# Side-chain preferences of an antibody Fv against a DUF559 protein

An arginine in a basic loop of the target, a DUF559 domain-containing protein from Bacteroidota, meets both the heavy and light chains of the starting antibody Fv. All structures and outcomes here come from computational prediction and scoring of the interface, and none is confirmed by experiment.

Target sequence: MKYSEIKKLKQKLRNNFTPSEQTLWRYIRRRQVIGRKFLRQHAIIYDSNESEHFFFIPDFYCHEEKLAIELDGKIHEFTKAKDAKKDEILKSKGIRVLRIKNEELKNIEHVLDKIKSCFNNED

Starting Fv: VH: QVQLQESGAEVMKPGASVKISCKATGYISKYFNIEWVKQRPGHGLEWIGEINVTYGQPYYNEKFKGKATFTADTSSNTAYMQLSSLTSEDSAVYYCARGGDTLDYWGQGTTLTVSS VL: DIELTQSPATLSVTPGDSVSLSCRASQSVNKELHWYQQKSHESPRLLIKYANERLSGIPSRFSGSGSGTDFTLSINSVETEDFGMYFCQQDYDDTITFGGGTKLEIK

Predicted complex (target, then binder):
């Protein structure tokens, strides 16, 4: 995918929050989880040739902790094999992926504790 | 059910500093924010910023960086806002409100008057 | 910052009139737009969240609509207790902003 197409996709994704994405975002935005900055729909470019980029867009990403968060939904079944390949590539870049099931968001405090437990750096 | 109680009205001179408190009682989640809002007569509402009371983590509106400083006392569920180098433009009512989802509970407001 | 422009600045109406208050965002805020009432000498009170979700205890004469950039608060058959200021607010991005307000006053 070309860089200009990635930019359009990022903007489209940011404009179309799912309810689960919206719920979690309210609790992780504005550095409110121990000062860590999370970005929405941040593209991670893992490979490039001439004018094409091969990229991965986690639902949320914290660069400070190299932590990607993915909210799993019903679409999960159609992307499972691609998810394993994605995880392998991200692991090679030192990026940890935390997968949160959408139903877990009913207990937001537990979800925030899971996210915090993935932090490697101290305050 | 949630209640926010602010400290009382203040009359201050230009150049001084003031500290306003906001104590939360009732159902308080483990992760909650206090939002600070300024209202001058005829100027509507301005968001100053927020603080996560549990972690003491502030986030400021760029316009108020250097003017406002947020702190919190987690043991008493109390947030504080300090305003420095006061001018007449700081004369306003200052509200605290519970954040996180929406601003659903508000304090009663603290009136600050800055006059020479 | 996302600017919110409310119109009109003032509405003068008689009890029983139906009114619509407009809030326009400088860029899309999806449905992250909330409406508040503030009566004289009182704190703001949340009426409508996420464009159209009325809070418990808010009379059914209040309703909200819109998404993206254009939002409306409707009051069907204004009552005397409804006079005061109305503000819209967004929290879609990293900042919270409020509209300038619409004053609803008795004619």
């Amino acid at each position: 995918m070309k860089y200009s197409e990635i930019k359009k996709l990022k903007q489209k994704l940011r404009n179309n929050f799912t309810p689960s994405e919206q719920t979690l975002w309210r609790y992780i935005r504005r550095r409110q989880v121990i000062g860590r900055k999370f970005l929405r729909q941040h593209a991670i470019i893992y490979d490039s040739n001439e004018s094409e980029h091969f990229f991965f867009i986690p639902d949320f990403y914290c660069h400070e902790e190299k932590l990607a968060i993915e909210l799993d939904g019903k679409i999960h079944e159609f992307t499972k094999a691609k998810d394993a390949k994605k995880d392998e590539i991200l692991k090679s870049k030192g990026i940890r992926v935390l997968r949160i099931k959408n139903e877990e968001l009913k207990n937001i405090e537990h979800v925030l504790d899971k996210i915090k437990s993935c932090f490697n750096n101290e305050d | 059910q949630v209640q926010l109680q602010e400290s009382g009205a203040e009359v201050m001179k230009p150049g001084a500093s003031v500290k306003i408190s906001c104590k939360a009682t009732g159902y308080i989640s483990k992760y909650f924010n206090i939002e600070w809002v300024k209202q001058r007569p005829g100027h509507g509402l301005e968001w100053i910023g927020e603080i996560n009371v549990t972690y003491g983590q502030p986030y400021y509106n760029e316009k108020f960086k250097g003017k406002a400083t947020f702190t919190a006392d987690t043991s008493s569920n109390t947030a504080y806002m300090q305003l420095s180098s006061l001018t007449s433009e700081d004369s306003a009512v200052y509200y605290c409100a519970r954040g996180g989802d929406t601003l659903d509970y508000w304090g009663q407001g603290t009136t600050l008057t800055v006059s020479s | 910052d996302i600017e919110l422009t409310q119109s009109p600045a003032t509405l003068s109406v008689t009890p029983g009139d139906s009114v619509s208050l407009s809030c326009r965002a400088s860029q899309s805020v999806n449905k992250e737009l909330h409406w508040y009432q503030q009566k004289s000498h009182e704190s703001p009170r949340l009426l409508i969240k996420y464009a159209n979700e009325r809070l418990s205890g808010i009379p059914s004469r209040f309703s909200g609509s819109g998404s993206g950039t254009d939002f409306t608060l409707s009051i069907n058959s204004v009552e005397t207790e409804d006079f005061g200021m109305y503000f819209c607010q967004q929290d879609y991005d990293d900042t919270i902003t409020f509209g300038g307000g619409t004053k609803l006053e008795i004619k």

Numbering is sequential along each chain and follows no antibody scheme. Binder residues are always marked heavy or light, and unmarked residues belong to the target.

The loop arginine is R30, which initially forms a salt bridge with heavy E50 and lies against heavy W47, heavy Y59 and light I96. Nearby, R26 and R29 pair with acidic binder residues, while CDR-H1 meets the helix bearing E109, L112, D113 and K116. Each mutant is built on and compared with the current lead, which at first is the starting Fv.

## CDR-L3 and the heavy-chain contacts around R30

Light Y92->N replaces a tyrosine that hydrogen bonds to the backbone of R14. The predicted effect is negative. The asparagine makes no lasting target contact, probably because it is too short to reach.

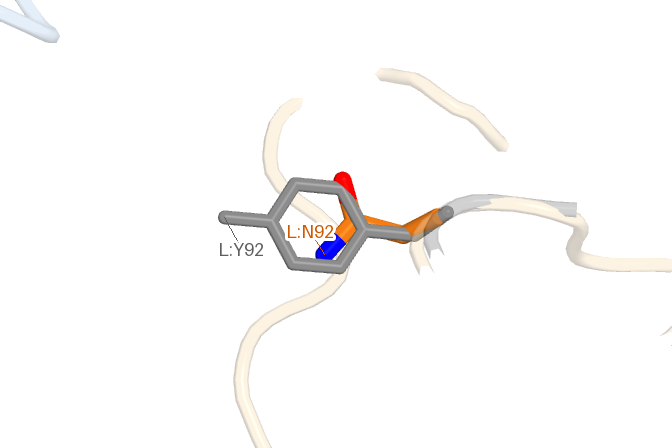
Light Y92->N, with no target residue near enough to draw; in the close-ups, old side chains are gray, new ones orange and target residues blue. Only one of the repeated predictions is pictured each time, with dashes for its possible hydrogen bonds; some don't hold up in repeat predictions, and the text doesn't count them.

The next mutant is heavy Y31->M + heavy Y59->F + light N30->H + light D94->Q. In the current lead, heavy Y31 rests on E109 and L112 and hydrogen bonds to D113, heavy Y59 and light D94 contact R30, and light N30 grazes N15 and F17. The combination is inferior by the score. The methionine touches Y27 and L112 but lacks the bond to D113. The phenylalanine lies against R30 and R31, the histidine against N15 and F17, and the glutamine bonds to the backbone of R30 and F38. Losing the tyrosine's hydrogen bond may outweigh these additions, although no substitution is isolated.

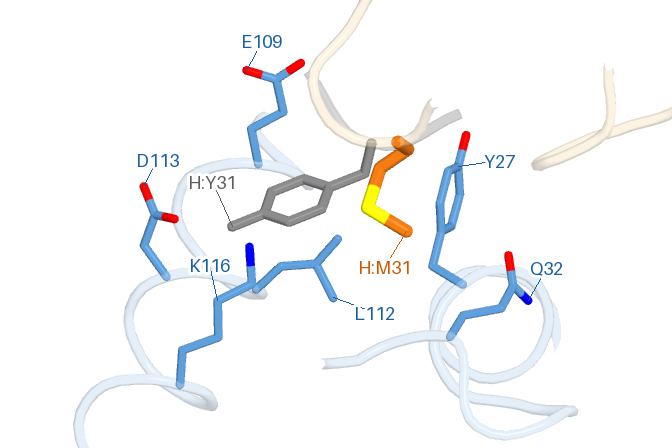
Heavy Y31->M, with target Y27, E109, L112, D113 and K116.

Heavy E35->H + heavy Q57->F + heavy Y59->R + light D91->F alters the surroundings of the basic loop. Heavy E35 and heavy Q57 only skim it, whereas heavy Y59 leans on R30 and light D91 forms a salt bridge with R29. The predicted effect is neutral, and the starting Fv remains the current lead. In a shifted pose, heavy F57 covers I34, G35 and D123, light F91 meets R30, and heavy H35 and heavy R59 make little or no contact. Heavy D101 takes over the salt bridges to R29 and R30, so gains and losses may cancel.

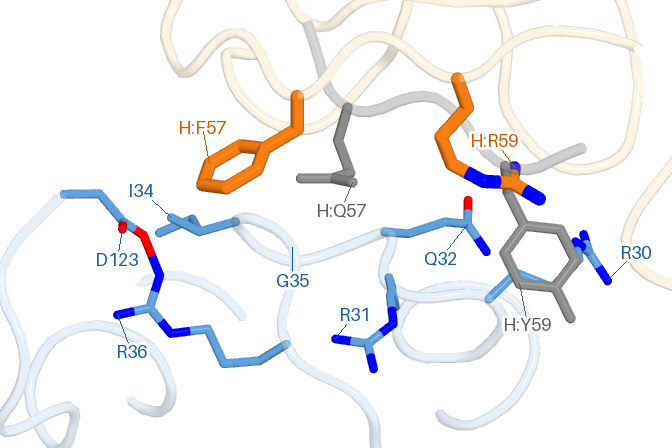
Heavy Q57->F + heavy Y59->R, with target R30, R31, I34, G35 and D123.

## CDR-H3 and target Y27

Heavy G100->L adds a side chain where glycine only brushes R26 and R29. The substitution is computed to be favorable, and this mutant becomes the current lead. The leucine settles against Y27, and heavy Y31 gains hydrogen bonds to the backbone of L112 and D113, although heavy K30 lets go of E109. Burial of nonpolar surface and better seating of CDR-H1 are both plausible causes.

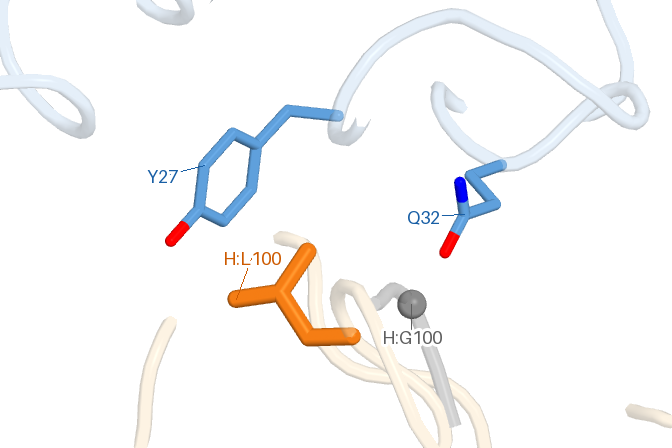
Heavy G100->L, with target Y27 and Q32.

## CDR-H1 and the light-chain edge

Heavy Y31->H + heavy E50->T + light Y50->R + light D94->Q spans both chains. Heavy Y31 now sits among V33, I34, L112, D113 and K116, and heavy E50 pairs with R30. Light Y50 contacts R26 and R29, and light D94 pairs with R31 and K37. The mutant is expected to be a much weaker binder. The histidine and threonine hardly reach the target, light R50 brings a positive charge beside R26, and the glutamine trades salt bridges for hydrogen bonds to the target backbone. Poorer packing and a poorer charge match to this basic surface probably both contribute.

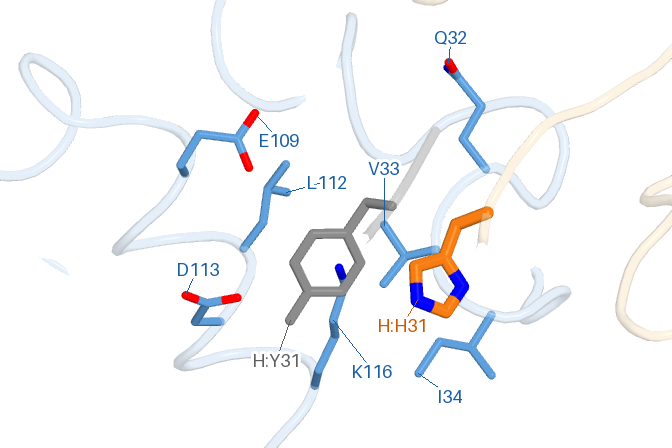
Heavy Y31->H, with target V33, I34, L112, D113 and K116.

Light Y92->N recurs, this time on a lead in which the tyrosine only grazes R29. The score is essentially unchanged, and the substitution is not retained. The asparagine again finds no stable partner. Its earlier cost likely reflects the bond to R14, which the current lead already lacks.

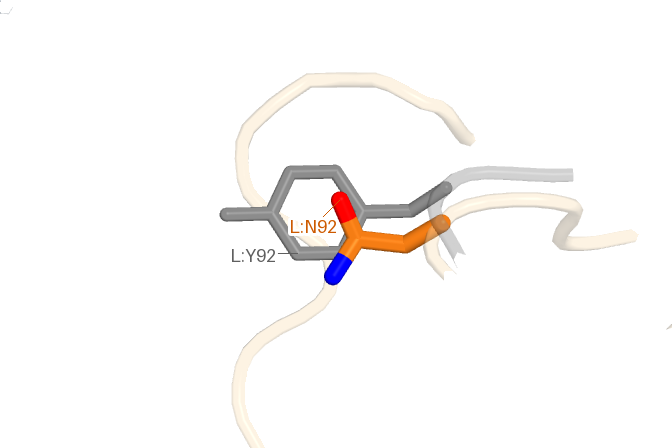
Light Y92->N, with no target residue within drawing distance.

Heavy Y31->N puts a small amide in place of the ring that lies between V33 and I34 and the helix around D113. The predicted effect is strongly negative. The asparagine hydrogen bonds to E109 and K116 and touches L112, but it misses V33, I34 and D113. New polar contacts apparently cannot replace a ring that spans loop and helix.

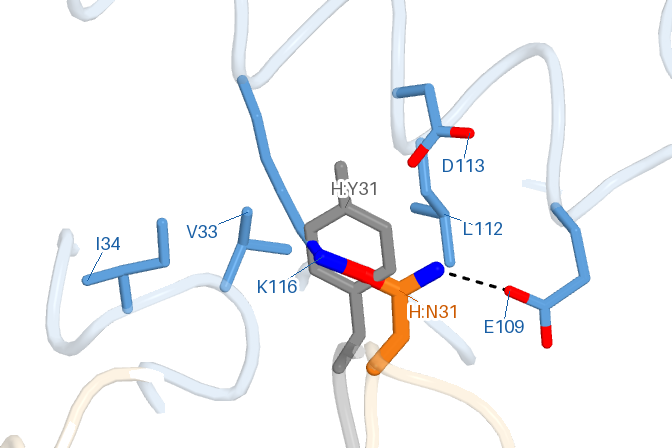
Heavy Y31->N, with target V33, I34, E109, L112, D113 and K116.

Heavy Y31->S exchanges the same ring, with its packing and its bond to D113, for a short hydroxyl side chain. This mutant is far inferior by the score. No reliable pose emerges, so its contacts cannot be read, but the result suggests that a hydroxyl needs the ring's reach and bulk to be useful here.

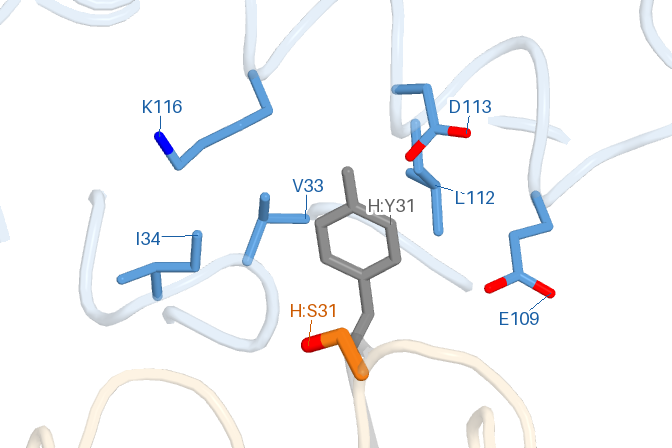
Heavy Y31->S laid onto the current lead's pose, with target V33, I34, L112, D113 and K116.

## CDR-H3 and CDR-H2

Heavy L100->I changes the branching of the side chain resting on Y27. The substitution is computed to be about neutral, and leucine stays. Isoleucine keeps the Y27 contact, which seems tolerant of the exact aliphatic shape.

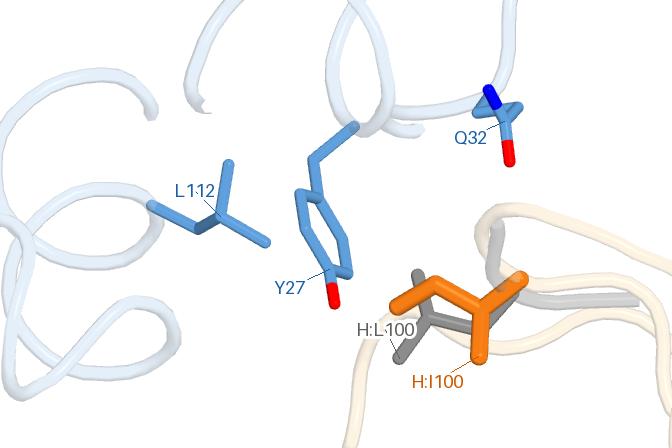
Heavy L100->I, with target Y27, Q32 and L112.

Heavy Y55->R + heavy G99->S + heavy L100->A + heavy D101->P changes both loops. Beforehand, heavy Y55 lies against I34 and K116, heavy G99 skims Q32, and heavy L100 and heavy D101 touch Y27, the latter also bonding to Q32 through its backbone. The mutant is expected to be a stronger binder and becomes the current lead.

Heavy R55 keeps the I34 contact, reaches D123 and forms a salt bridge with E64, despite lying against the like-charged R36. Heavy P101 rests on R26 and Y27 and bonds to R30 through its backbone, while heavy S99 and heavy A100 make only marginal contact. Heavy N52 and heavy T54 also close in on I34. The new charge pair and a stiffer CDR-H3 may both help, but the gain belongs to the set as a whole.

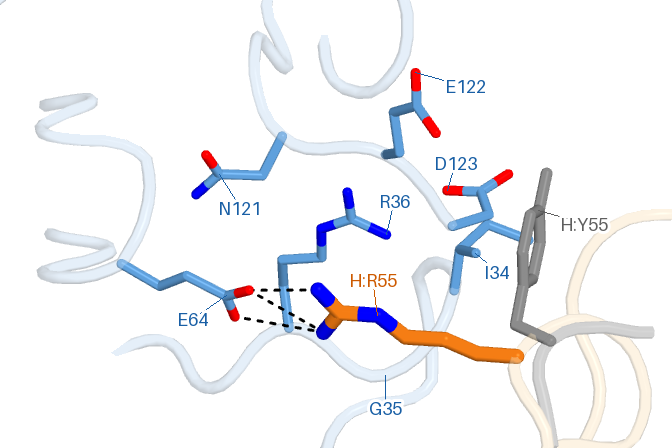
Heavy Y55->R, with target I34, R36, E64 and D123.

## The surface around I34 and D113

Heavy Y31->R introduces a long cation where tyrosine still packs between loop and helix and bonds to D113. The substitution is computed to be highly unfavorable. The arginine pairs with E109 and touches L112, but the contacts with V33, I34 and K116 disappear, as does the salt bridge from heavy K30 to D113. A charge pair appears to be a poor exchange for the ring's fit.

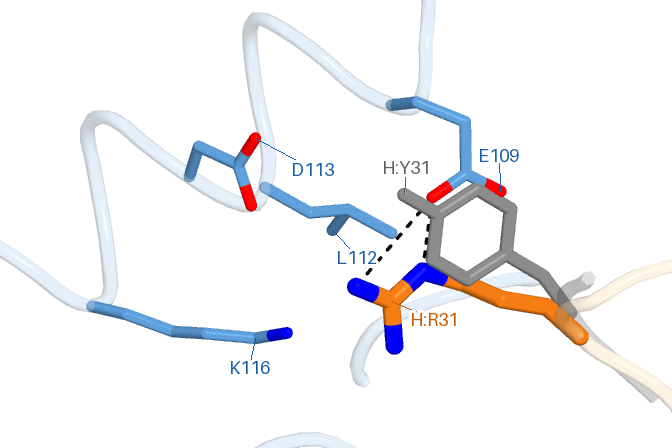
Heavy Y31->R, with target E109, L112, D113 and K116.

Heavy Y31->L + heavy Y59->E + heavy A100->V + heavy P101->S replaces that tyrosine along with heavy Y59, which leans on R31, heavy A100, which grazes Q32, and heavy P101, which covers R26 and Y27. A much weaker binder is expected. The glutamate forms a salt bridge with R31, the valine reaches Y27, and the serine still touches R26 and Y27. The leucine, however, holds only V33 and K116. Incomplete filling of the tyrosine's site is a likely cause, though loss of the proline may also matter.

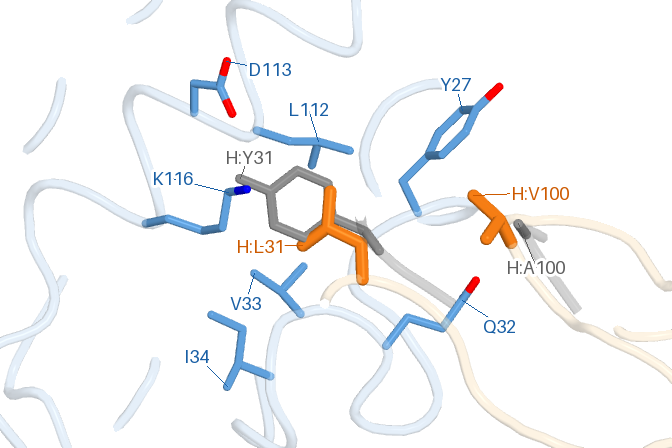
Heavy Y31->L + heavy A100->V, with target Y27, Q32, V33, I34, D113 and K116.

Heavy R55->M places a neutral chain where arginine pairs with E64 and contacts I34, R36 and D123. By the score, the mutant is inferior. The methionine touches only K116, and heavy Y31 slips away from V33 and I34. Arginine thus seems worth its proximity to R36, perhaps because its reach to E64 helps seat the neighboring loops.

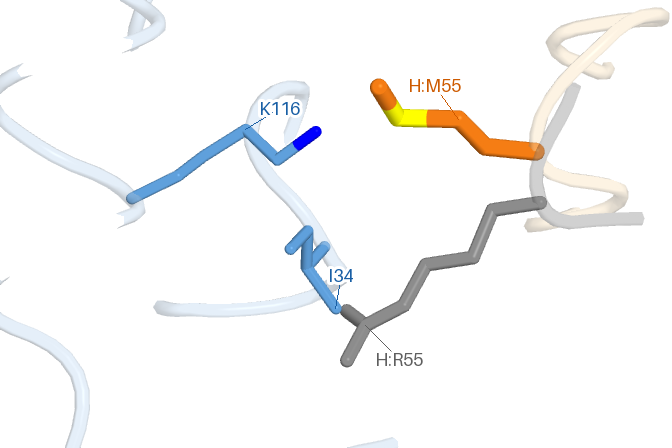
Heavy R55->M, with target I34 and K116.

## The heavy and light contacts at R30

Heavy Y31->K + heavy E50->W + heavy N52->K + light K31->H replaces, respectively, the ring beside D113, a salt-bridge partner of R30, a contact with I34, and a lysine that skims Q22 and R26. The predicted effect is large and negative. Heavy K31 pairs with E109, heavy W50 lies on R31 and Q32, heavy K52 scarcely reaches Q32, and light H31 bonds to Q22. These contacts probably fail to offset the lost tyrosine packing and R30 charge pair, although the individual costs cannot be separated.

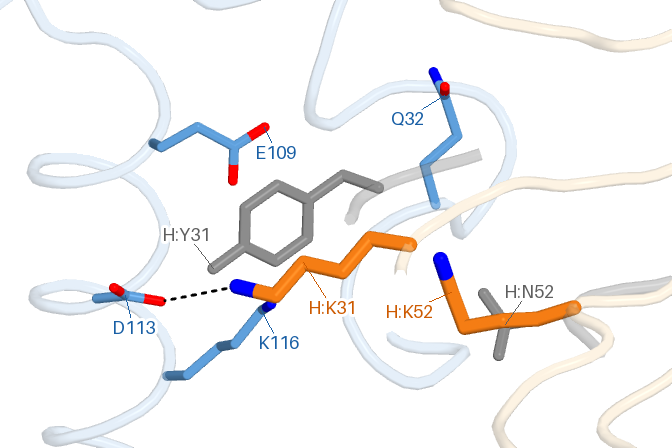
Heavy Y31->K + heavy N52->K, with target Q32, E109, D113 and K116.

Light I96->T makes a side chain lying against R30 smaller and more polar. It is computed to be strongly unfavorable. The threonine hydrogen bonds to R30, but the pose shifts, heavy Y31 leaves V33 and I34, and heavy K30 loses D113. The isoleucine may provide a nonpolar support for R30 that keeps the wider interface aligned.

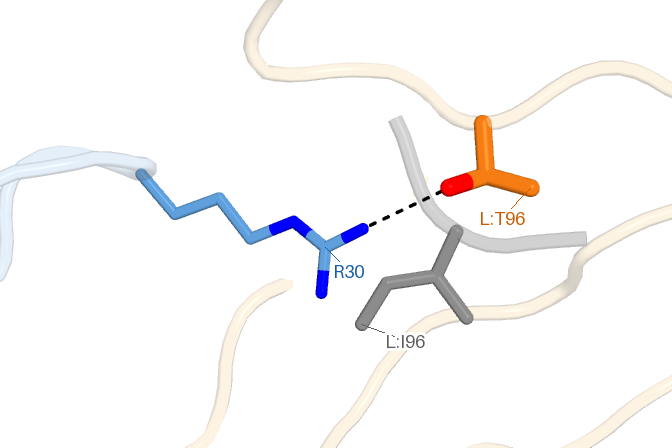
Light I96->T, with target R30.

## The whole interface

The best design overall carries heavy Y55->R + heavy G99->S + heavy G100->A + heavy D101->P relative to the start, with the light chain unchanged. It is far superior to the starting Fv by the score, and its interface is predicted with confidence.

Final Fv: VH: QVQLQESGAEVMKPGASVKISCKATGYISKYFNIEWVKQRPGHGLEWIGEINVTRGQPYYNEKFKGKATFTADTSSNTAYMQLSSLTSEDSAVYYCARSAPTLDYWGQGTTLTVSS VL: DIELTQSPATLSVTPGDSVSLSCRASQSVNKELHWYQQKSHESPRLLIKYANERLSGIPSRFSGSGSGTDFTLSINSVETEDFGMYFCQQDYDDTITFGGGTKLEIK

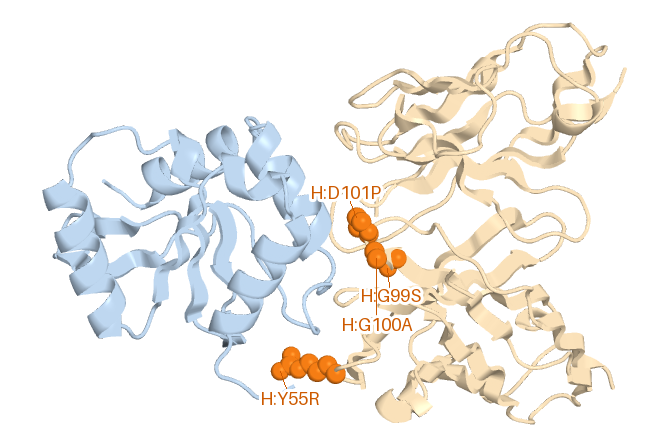
The final complex, with the target pale blue, the binder pale orange and side chains that differ from the start as orange spheres.

The predictions most clearly favor tyrosine at heavy position 31, where its ring spans V33, I34, L112 and K116 and it hydrogen bonds to D113. Asparagine, serine and arginine each carry a large predicted penalty there, and every combination that removes the tyrosine is also inferior. At heavy position 55, an arginine that reaches E64 is preferred to methionine.

Around R30, the favored arrangement combines nonpolar support from light I96 with the carboxylates of heavy E35 and heavy E50, while light E32 and light D91 balance the charges of R26 and R29. These acids are not tested singly, so their roles are inferred. CDR-H3 appears to benefit from nonpolar contact with Y27, through leucine or isoleucine at heavy position 100 or, within the final combination, proline at heavy position 101.

The predictions argue against making light I96 a smaller polar residue and, less directly, against stripping acids or adding positive charge opposite R26 and R30. Above all, they disfavor giving up close packing at heavy Y31 or light I96 for a new hydrogen bond or salt bridge.